Reading a nanobody interface one replacement at a time

The target is a bacterial abasic site processing protein: MCGRFALFSHPEALAFDLEAEGGFDFPPPRFNIAPGSPILALRSAPDGRRSFANLHWGLIPSWAKDRRFGYRTINARAETLAEKPSFRDAFMKRRCLIPADGFYEWETTDSGKQPYFIRRAEAGLLAFAGLWGRWTDRETGEVVESATIVVTRANDLVGRIHDRMPVILDPDDFGIWLDPRSAPGPTLKGLLRPMASESLDMHPVDPRVGRSTHDDPGLIQPIEGR

The starting nanobody, numbered sequentially along its chain, is: EVQLVESGGGLVQPGGSLTLSCAASGFIFRMELMAWYRQAPGKKRELVAAIRSSGRSIYMDSVKGRFTISRDNAKNSVYLQMNSLRAEDTAVYYCARISRGYKGTISWGQGTLVTVSS

Modelled complex:
Amino acid sequence: MCGRFALFSHPEALAFDLEAEGGFDFPPPRFNIAPGSPILALRSAPDGRRSFANLHWGLIPSWAKDRRFGYRTINARAETLAEKPSFRDAFMKRRCLIPADGFYEWETTDSGKQPYFIRRAEAGLLAFAGLWGRWTDRETGEVVESATIVVTRANDLVGRIHDRMPVILDPDDFGIWLDPRSAPGPTLKGLLRPMASESLDMHPVDPRVGRSTHDDPGLIQPIEGR
Amino acid sequence: EVQLVESGGGLVQPGGSLTLSCAASGFIFRMELMAWYRQAPGKKRELVAAIRSSGRSIYMDSVKGRFTISRDNAKNSVYLQMNSLRAEDTAVYYCARISRGYKGTISWGQGTLVTVSS
């Protein structure tokens, strides 16, 4: 389950790595992004223009009775999302990219849980495959746009500590994933695979990242001797 | 401390060519997005080209096809090959590092002047 990540790259690097135009008012650096927070996403209109948006993390389907539905939908399983009522319409029509500089996963050990920060081995951002939705509160008229991160079986690297990982797309796949006219079928489903282990690297970090209220650059630092 | 040292600027005729160089130190070069910016008198500094360690690059529209950005990760150097120069390319050119560090900043060189004049 991907439940924590960081996004702290300069806006120019964000635009570069996502093959998008700049000029969006990006949020400040964040080192401990948790469920229920706003998250940055990139979406495509049918005309091919890509635009950034801040979406609620936890997908709220249009038919949901209230916004608390989003507490259960921070991830969508690649293996089932095309069939699940919460995700199938978004998979057909409303895909997005969610940039991250890296994500956290915890290894269960005899003495507790050890968090790791997982990032690209080479330079560049991670682009998570996401689904988004639009929900309108029938009583207040409030509109909430929300997203979920697609998750798959862990590769060998992440698999050392956890059995799931986010689906991470390469730039060559951004176009077909983002285009709302792309048909949901074997081609799109084929993108929902684990990234190659050699494309990622990871290091242990201080367990204080476990508290989502901590948000400082020290969170991504390797613990001493590692 | 980050250091970016540009060279290769000068006076050139329209249609001519120049190669700008930037020697970088004080950071892990292969991990950073490197770029050339330019600033003409009275104008805002604007991105000319940027390049990742993979070789992937982008260009502003007005220079696409005429300028080529490249990098040598072993020598911590980035280059801008400028061909078919026009008067509108006259500017101070800056090497830049666009940091992935916790402050998310751009580091700048001193700049090198390129003048395109008949």

Every structure and every change in binding described here is a computed prediction, and none has been measured.

Trial 1. The replacement p.Gly104Arg puts a long, positive side chain into the binder's CDR3, where glycine only grazes target Phe8 and His10. The variant comes out far behind in the prediction, so the starting design remains the incumbent, the best so far. No reliable pose emerges to explain why, though the loop in this design may be unable to accommodate arginine.

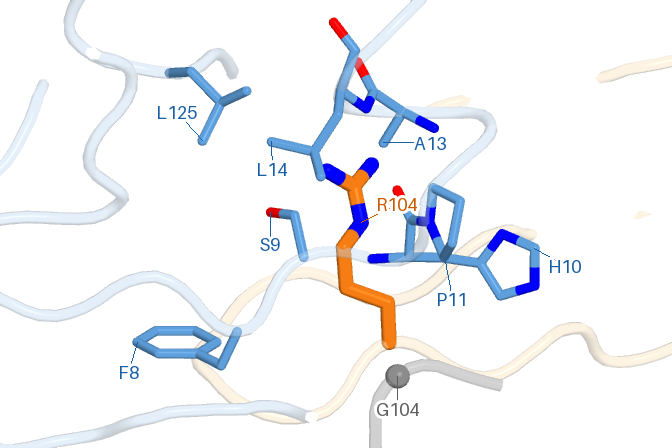
The p.Gly104Arg variant laid onto the earlier pose, with the old residue gray, the new one orange, and target residues including Phe8, Ser9, His10 and Pro11 blue. Only one of the repeated predictions is pictured each time, with dashes for its possible hydrogen bonds; the text goes by what most predictions agree on, which may be fewer bonds.

Trial 2. In CDR2, p.Arg56Phe replaces an arginine that lies against target Phe16 and Glu19, hydrogen bonding to the backbone of the first and forming a salt bridge with the second. The modelled interface deteriorates. The variant's placement is uncertain, but a phenyl ring can supply neither polar interaction, which is the likely cost.

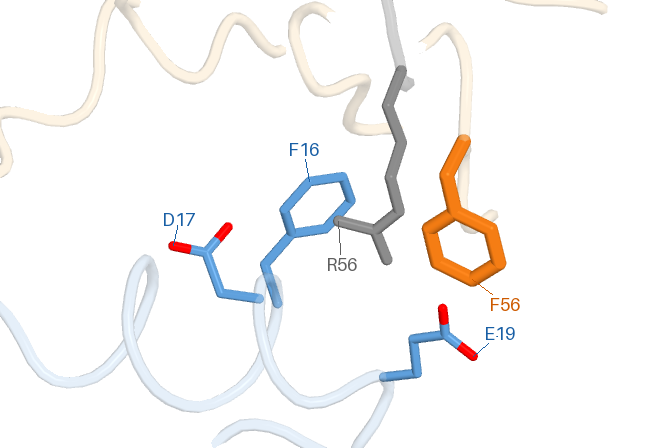
The site of p.Arg56Phe, with target Phe16, Asp17 and Glu19.

Trial 3. Binder Ser53, also in CDR2, brushes target Glu122 and Ala123, and p.Ser53Asn trades its hydroxyl for a larger amide. This design falls behind the incumbent in the prediction. It has no dependable pose, so a shortage of room is only a guess.

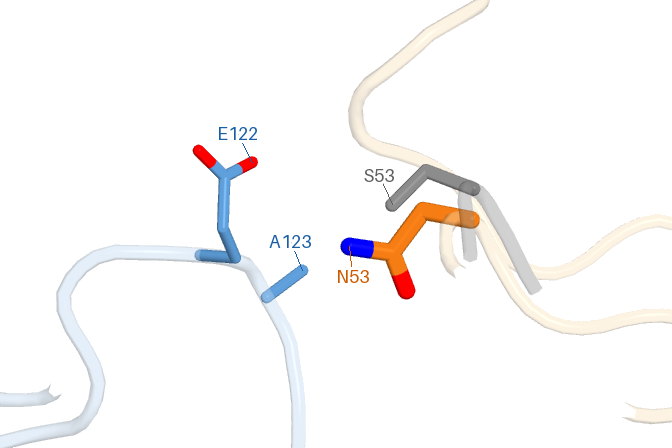
Target Glu122 and Ala123 beside p.Ser53Asn.

Trial 4. With p.Gly104Thr, a small, branched side chain replaces the CDR3 glycine that skims target Phe8 and His10. The result is a deterioration of the modelled interface. New contacts cannot be assigned with confidence. Branching restricts the backbone, which may not suit the loop in this design.

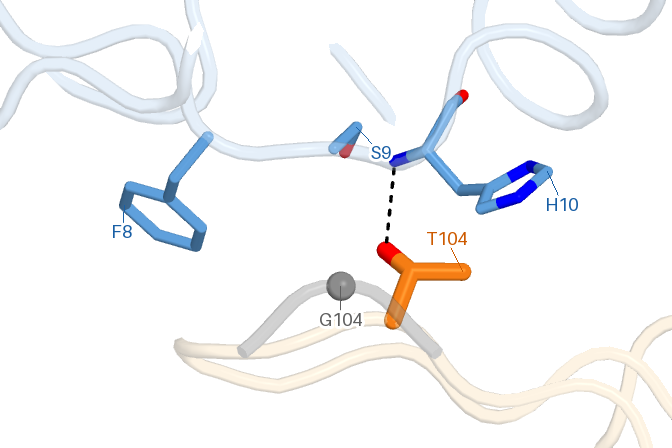
A view of p.Gly104Thr with target Phe8, Ser9 and His10.

Trial 5. Next, p.Ser53Phe installs an aromatic ring where the binder's serine lightly meets target Glu122 and Ala123. In the prediction it comes out behind. No convincing complex forms, though a bulky, nonpolar group would plausibly be a poor neighbour for the target's glutamate.

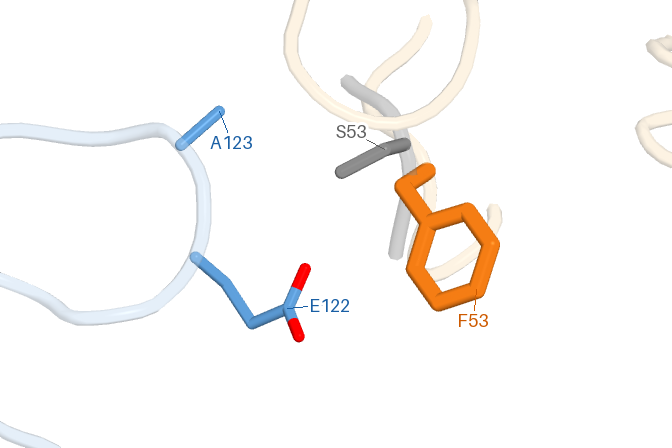
The replacement p.Ser53Phe, shown with target Glu122 and Ala123.

Trial 6. The same serine, at the fringe of target Glu122 and Ala123, gives way to a flexible, positive side chain in p.Ser53Lys. The modelled interface deteriorates, and there is no trustworthy pose in which to look for a salt bridge. With amide, aromatic and charged residues all behind, the simplest inference is that this position favors something small.

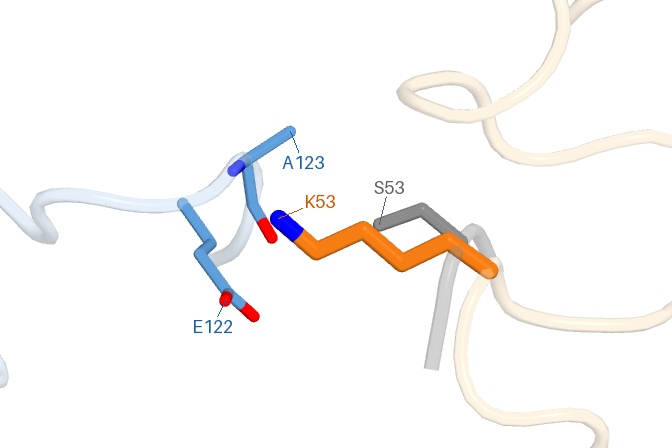
A close-up of p.Ser53Lys near target Glu122 and Ala123.

Trial 7. In CDR1, p.Leu33Ile moves the branch point of a side chain that rests on Ala13 and Phe16 in a target helix. The variant comes out behind in the prediction and cannot be placed reliably. Since leucine and isoleucine are equal in size and both nonpolar, shape probably matters here.

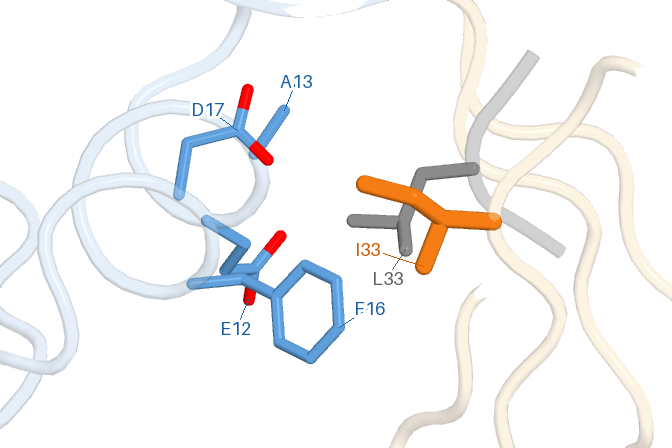
Target Glu12, Ala13, Phe16 and Asp17 around p.Leu33Ile.

Trial 8. The replacement p.Arg100Thr shortens a CDR3 residue that forms a salt bridge with target Asp101 and a hydrogen bond to the backbone of target Gly124. The modelled interface improves, and this variant becomes the incumbent. Threonine makes only glancing contact with target Phe8, Ser9, Ala13 and Asp101. Elsewhere, binder Ser99 gains a backbone-to-backbone hydrogen bond with target His10 and binder Ile98 meets target Ala13, while binder Arg52 leaves target Ala123. Removing the long arginine may let CDR3 settle more comfortably, outweighing the lost bonds.

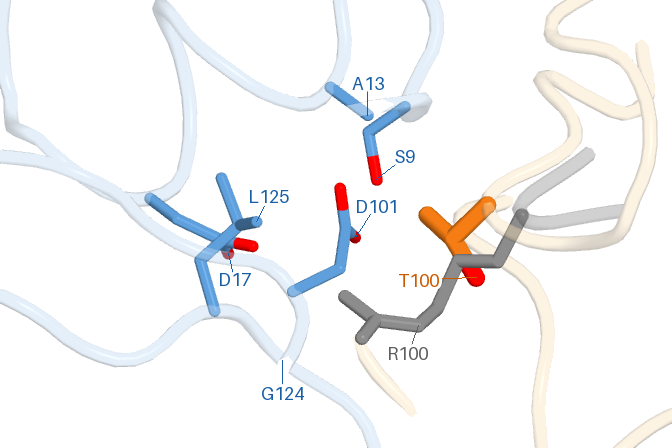
The site of p.Arg100Thr, with target Ser9, Ala13, Asp17, Asp101, Gly124 and Leu125.

Trial 9. With Thr100 carried forward in the binder, p.Ile58Glu puts a negative charge on a CDR2 position that leans against target Phe16. The prediction places it behind the incumbent. Glutamate keeps the Phe16 contact but sits close to target Glu19, so repulsion between like charges is the probable cause.

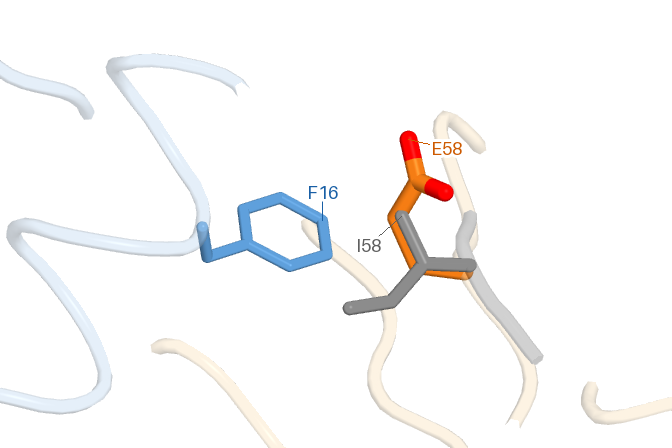
A view of p.Ile58Glu next to target Phe16.

Trial 10. Binder Ile106 in CDR3 lies against target His10, and p.Ile106His turns it into a polar ring. The modelled interface deteriorates. Histidine keeps that contact and hydrogen bonds to target Glu12, as binder Tyr37 now does too. Binder Ser99 and Tyr102 gain packing against target His10 and Pro29, respectively. However, binder Ile98 loses its hold on target His10, Glu12 and Ala13, a loss that the additions apparently do not repay.

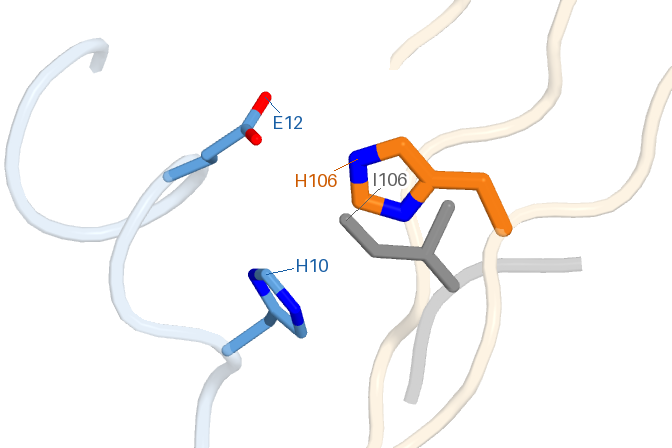
Target His10 and Glu12 alongside p.Ile106His.

Trial 11. In p.Gly104Phe, a large aromatic residue replaces the CDR3 glycine, which in the incumbent just reaches target Phe8, Ser9 and His10. This one comes out behind in the prediction. The ring packs against all three and against target Pro29, but the backbone hydrogen bond between binder Ser99 and target His10 disappears. Fitting the ring may shift the loop, and phenylalanine has no polar group to compensate.

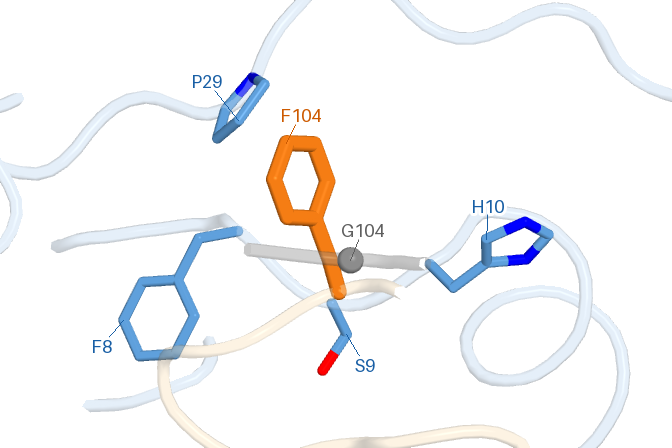
The replacement p.Gly104Phe among target Phe8, Ser9, His10 and Pro29.

Trial 12. Back in CDR2, p.Ile58Arg exchanges the isoleucine on target Phe16 for a longer, positive residue. The variant comes out ahead in the prediction and takes over as incumbent. Arginine lies along target Phe16 and Glu19 and hydrogen bonds to the backbone of target Ala15 and Ala20. Its hydrocarbon stem seems to do isoleucine's job while its tip adds bonds near the end of the helix. Its charge should also suit the acidic surroundings that disfavored glutamate.

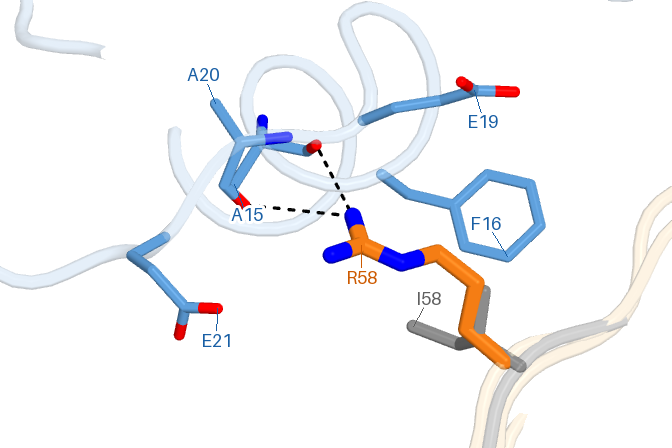
A close-up of p.Ile58Arg with target Ala15, Phe16, Glu19, Ala20 and Glu21.

Trial 13. On a binder now carrying Arg58 and Thr100, p.Leu33Val trims one carbon from the CDR1 residue that covers target Ala13 and Phe16. The modelled interface deteriorates sharply. Valine reaches only Phe16, and although binder Arg56 gains a salt bridge to target Glu19 and binder Thr100 a backbone hydrogen bond to target Ser9, these do not rescue it. Together with the isoleucine result, this suggests that leucine's reach and more distant branch point fit the helix better.

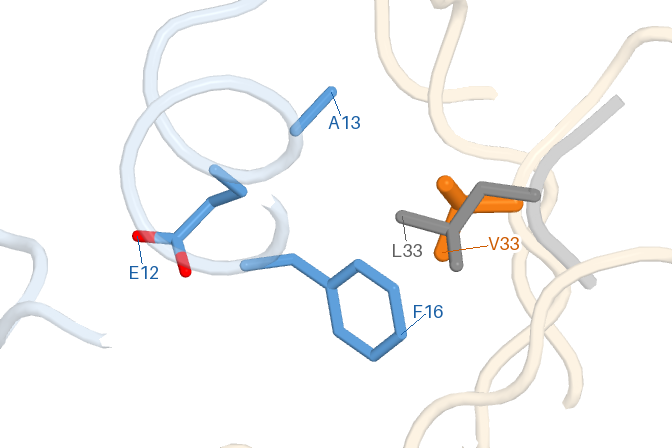
The site of p.Leu33Val, with target Glu12, Ala13 and Phe16.

Trial 14. The replacement p.Gly104Arg is made in the current incumbent, whose CDR3 glycine has only faint contact with target Phe8 and His10. The modelled interface improves, and the arginine is carried forward. It hydrogen bonds to the backbone of target Phe8, Ser9 and Pro27 and nestles against Ser9, His10, Pro11, Pro28 and Pro29. Binder Tyr102 also picks up target Phe8, while binder Ile98 loses target Ala13. Arginine thus links two target loop segments with bonds that phenylalanine cannot make. The same replacement is far behind in trial 1, so its value depends on p.Ile58Arg + p.Arg100Thr, singly or together. Binder Thr100, in the same loop, is the likelier enabler, but no trial separates the two.

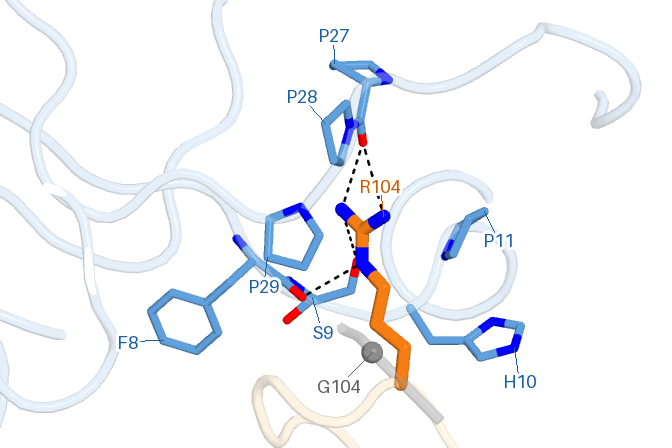
A view of p.Gly104Arg with target Phe8 to Pro11 and Pro27 to Pro29.

Trial 15. With p.Ile106Asn, a polar amide replaces the CDR3 isoleucine resting on target His10. It comes out behind the incumbent in the prediction. Asparagine still lies against His10 and even adds a hydrogen bond to it, so the contacts do not explain the result. As histidine also fares poorly here, a nonpolar side chain may be preferred.

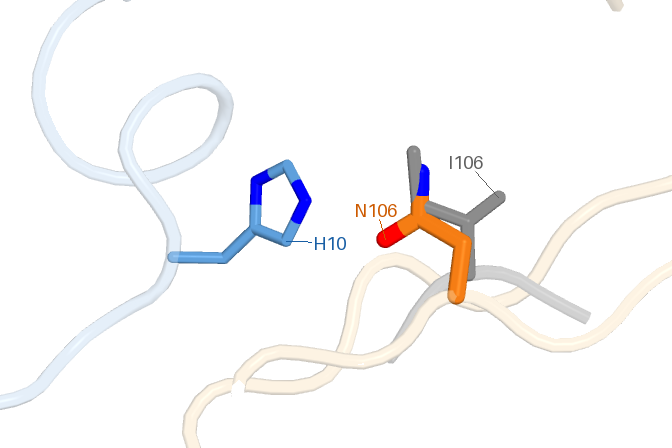
The replacement p.Ile106Asn beside target His10.

The best design overall is that of trial 14, p.Ile58Arg + p.Arg100Thr + p.Gly104Arg. It comes out far ahead of the starting nanobody in the prediction, and its interface is modelled with confidence.

Its sequence is: EVQLVESGGGLVQPGGSLTLSCAASGFIFRMELMAWYRQAPGKKRELVAAIRSSGRSRYMDSVKGRFTISRDNAKNSVYLQMNSLRAEDTAVYYCARISTGYKRTISWGQGTLVTVSS

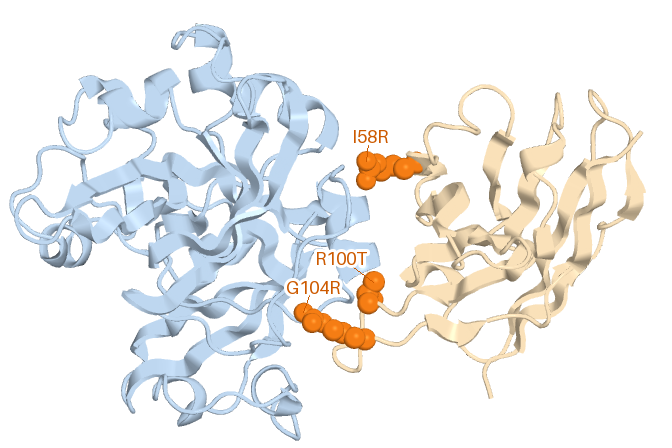
The whole final complex, with the target pale blue, the binder pale orange and the side chains that differ from the start as orange spheres.

The predictions favor a binder that holds two neighbouring parts of this target. The first is the helix bearing target Phe16, which binder Leu33, Ala50, Arg52, Arg56 and Arg58 surround. Binder position 33 does best with leucine, which also reaches target Ala13. The three arginines suit the acidic rim: Arg52 pairs with target Asp17, Arg56 pairs with target Asp17 and Glu19, and Arg58 bonds to the target backbone.

The second part comprises target Phe8 to Glu12 and the prolines at 27 to 29. Here the predictions favor nonpolar binder Ile98 and Ile106 against target His10, with the ring of binder Tyr102 on target Phe8, Phe31 and Pro217. They also favor arginine at binder position 104 to bond with the target backbone, a benefit seen only with the short Thr100 and Arg58 already in the binder.

What the predictions disfavor in the binder is branching next to the backbone at 33, residues larger than serine at 53, an aromatic ring in place of arginine at 56, negative charge at 58, threonine or phenylalanine at 104 in the designs tried, and polar residues at 106, even when they add a hydrogen bond.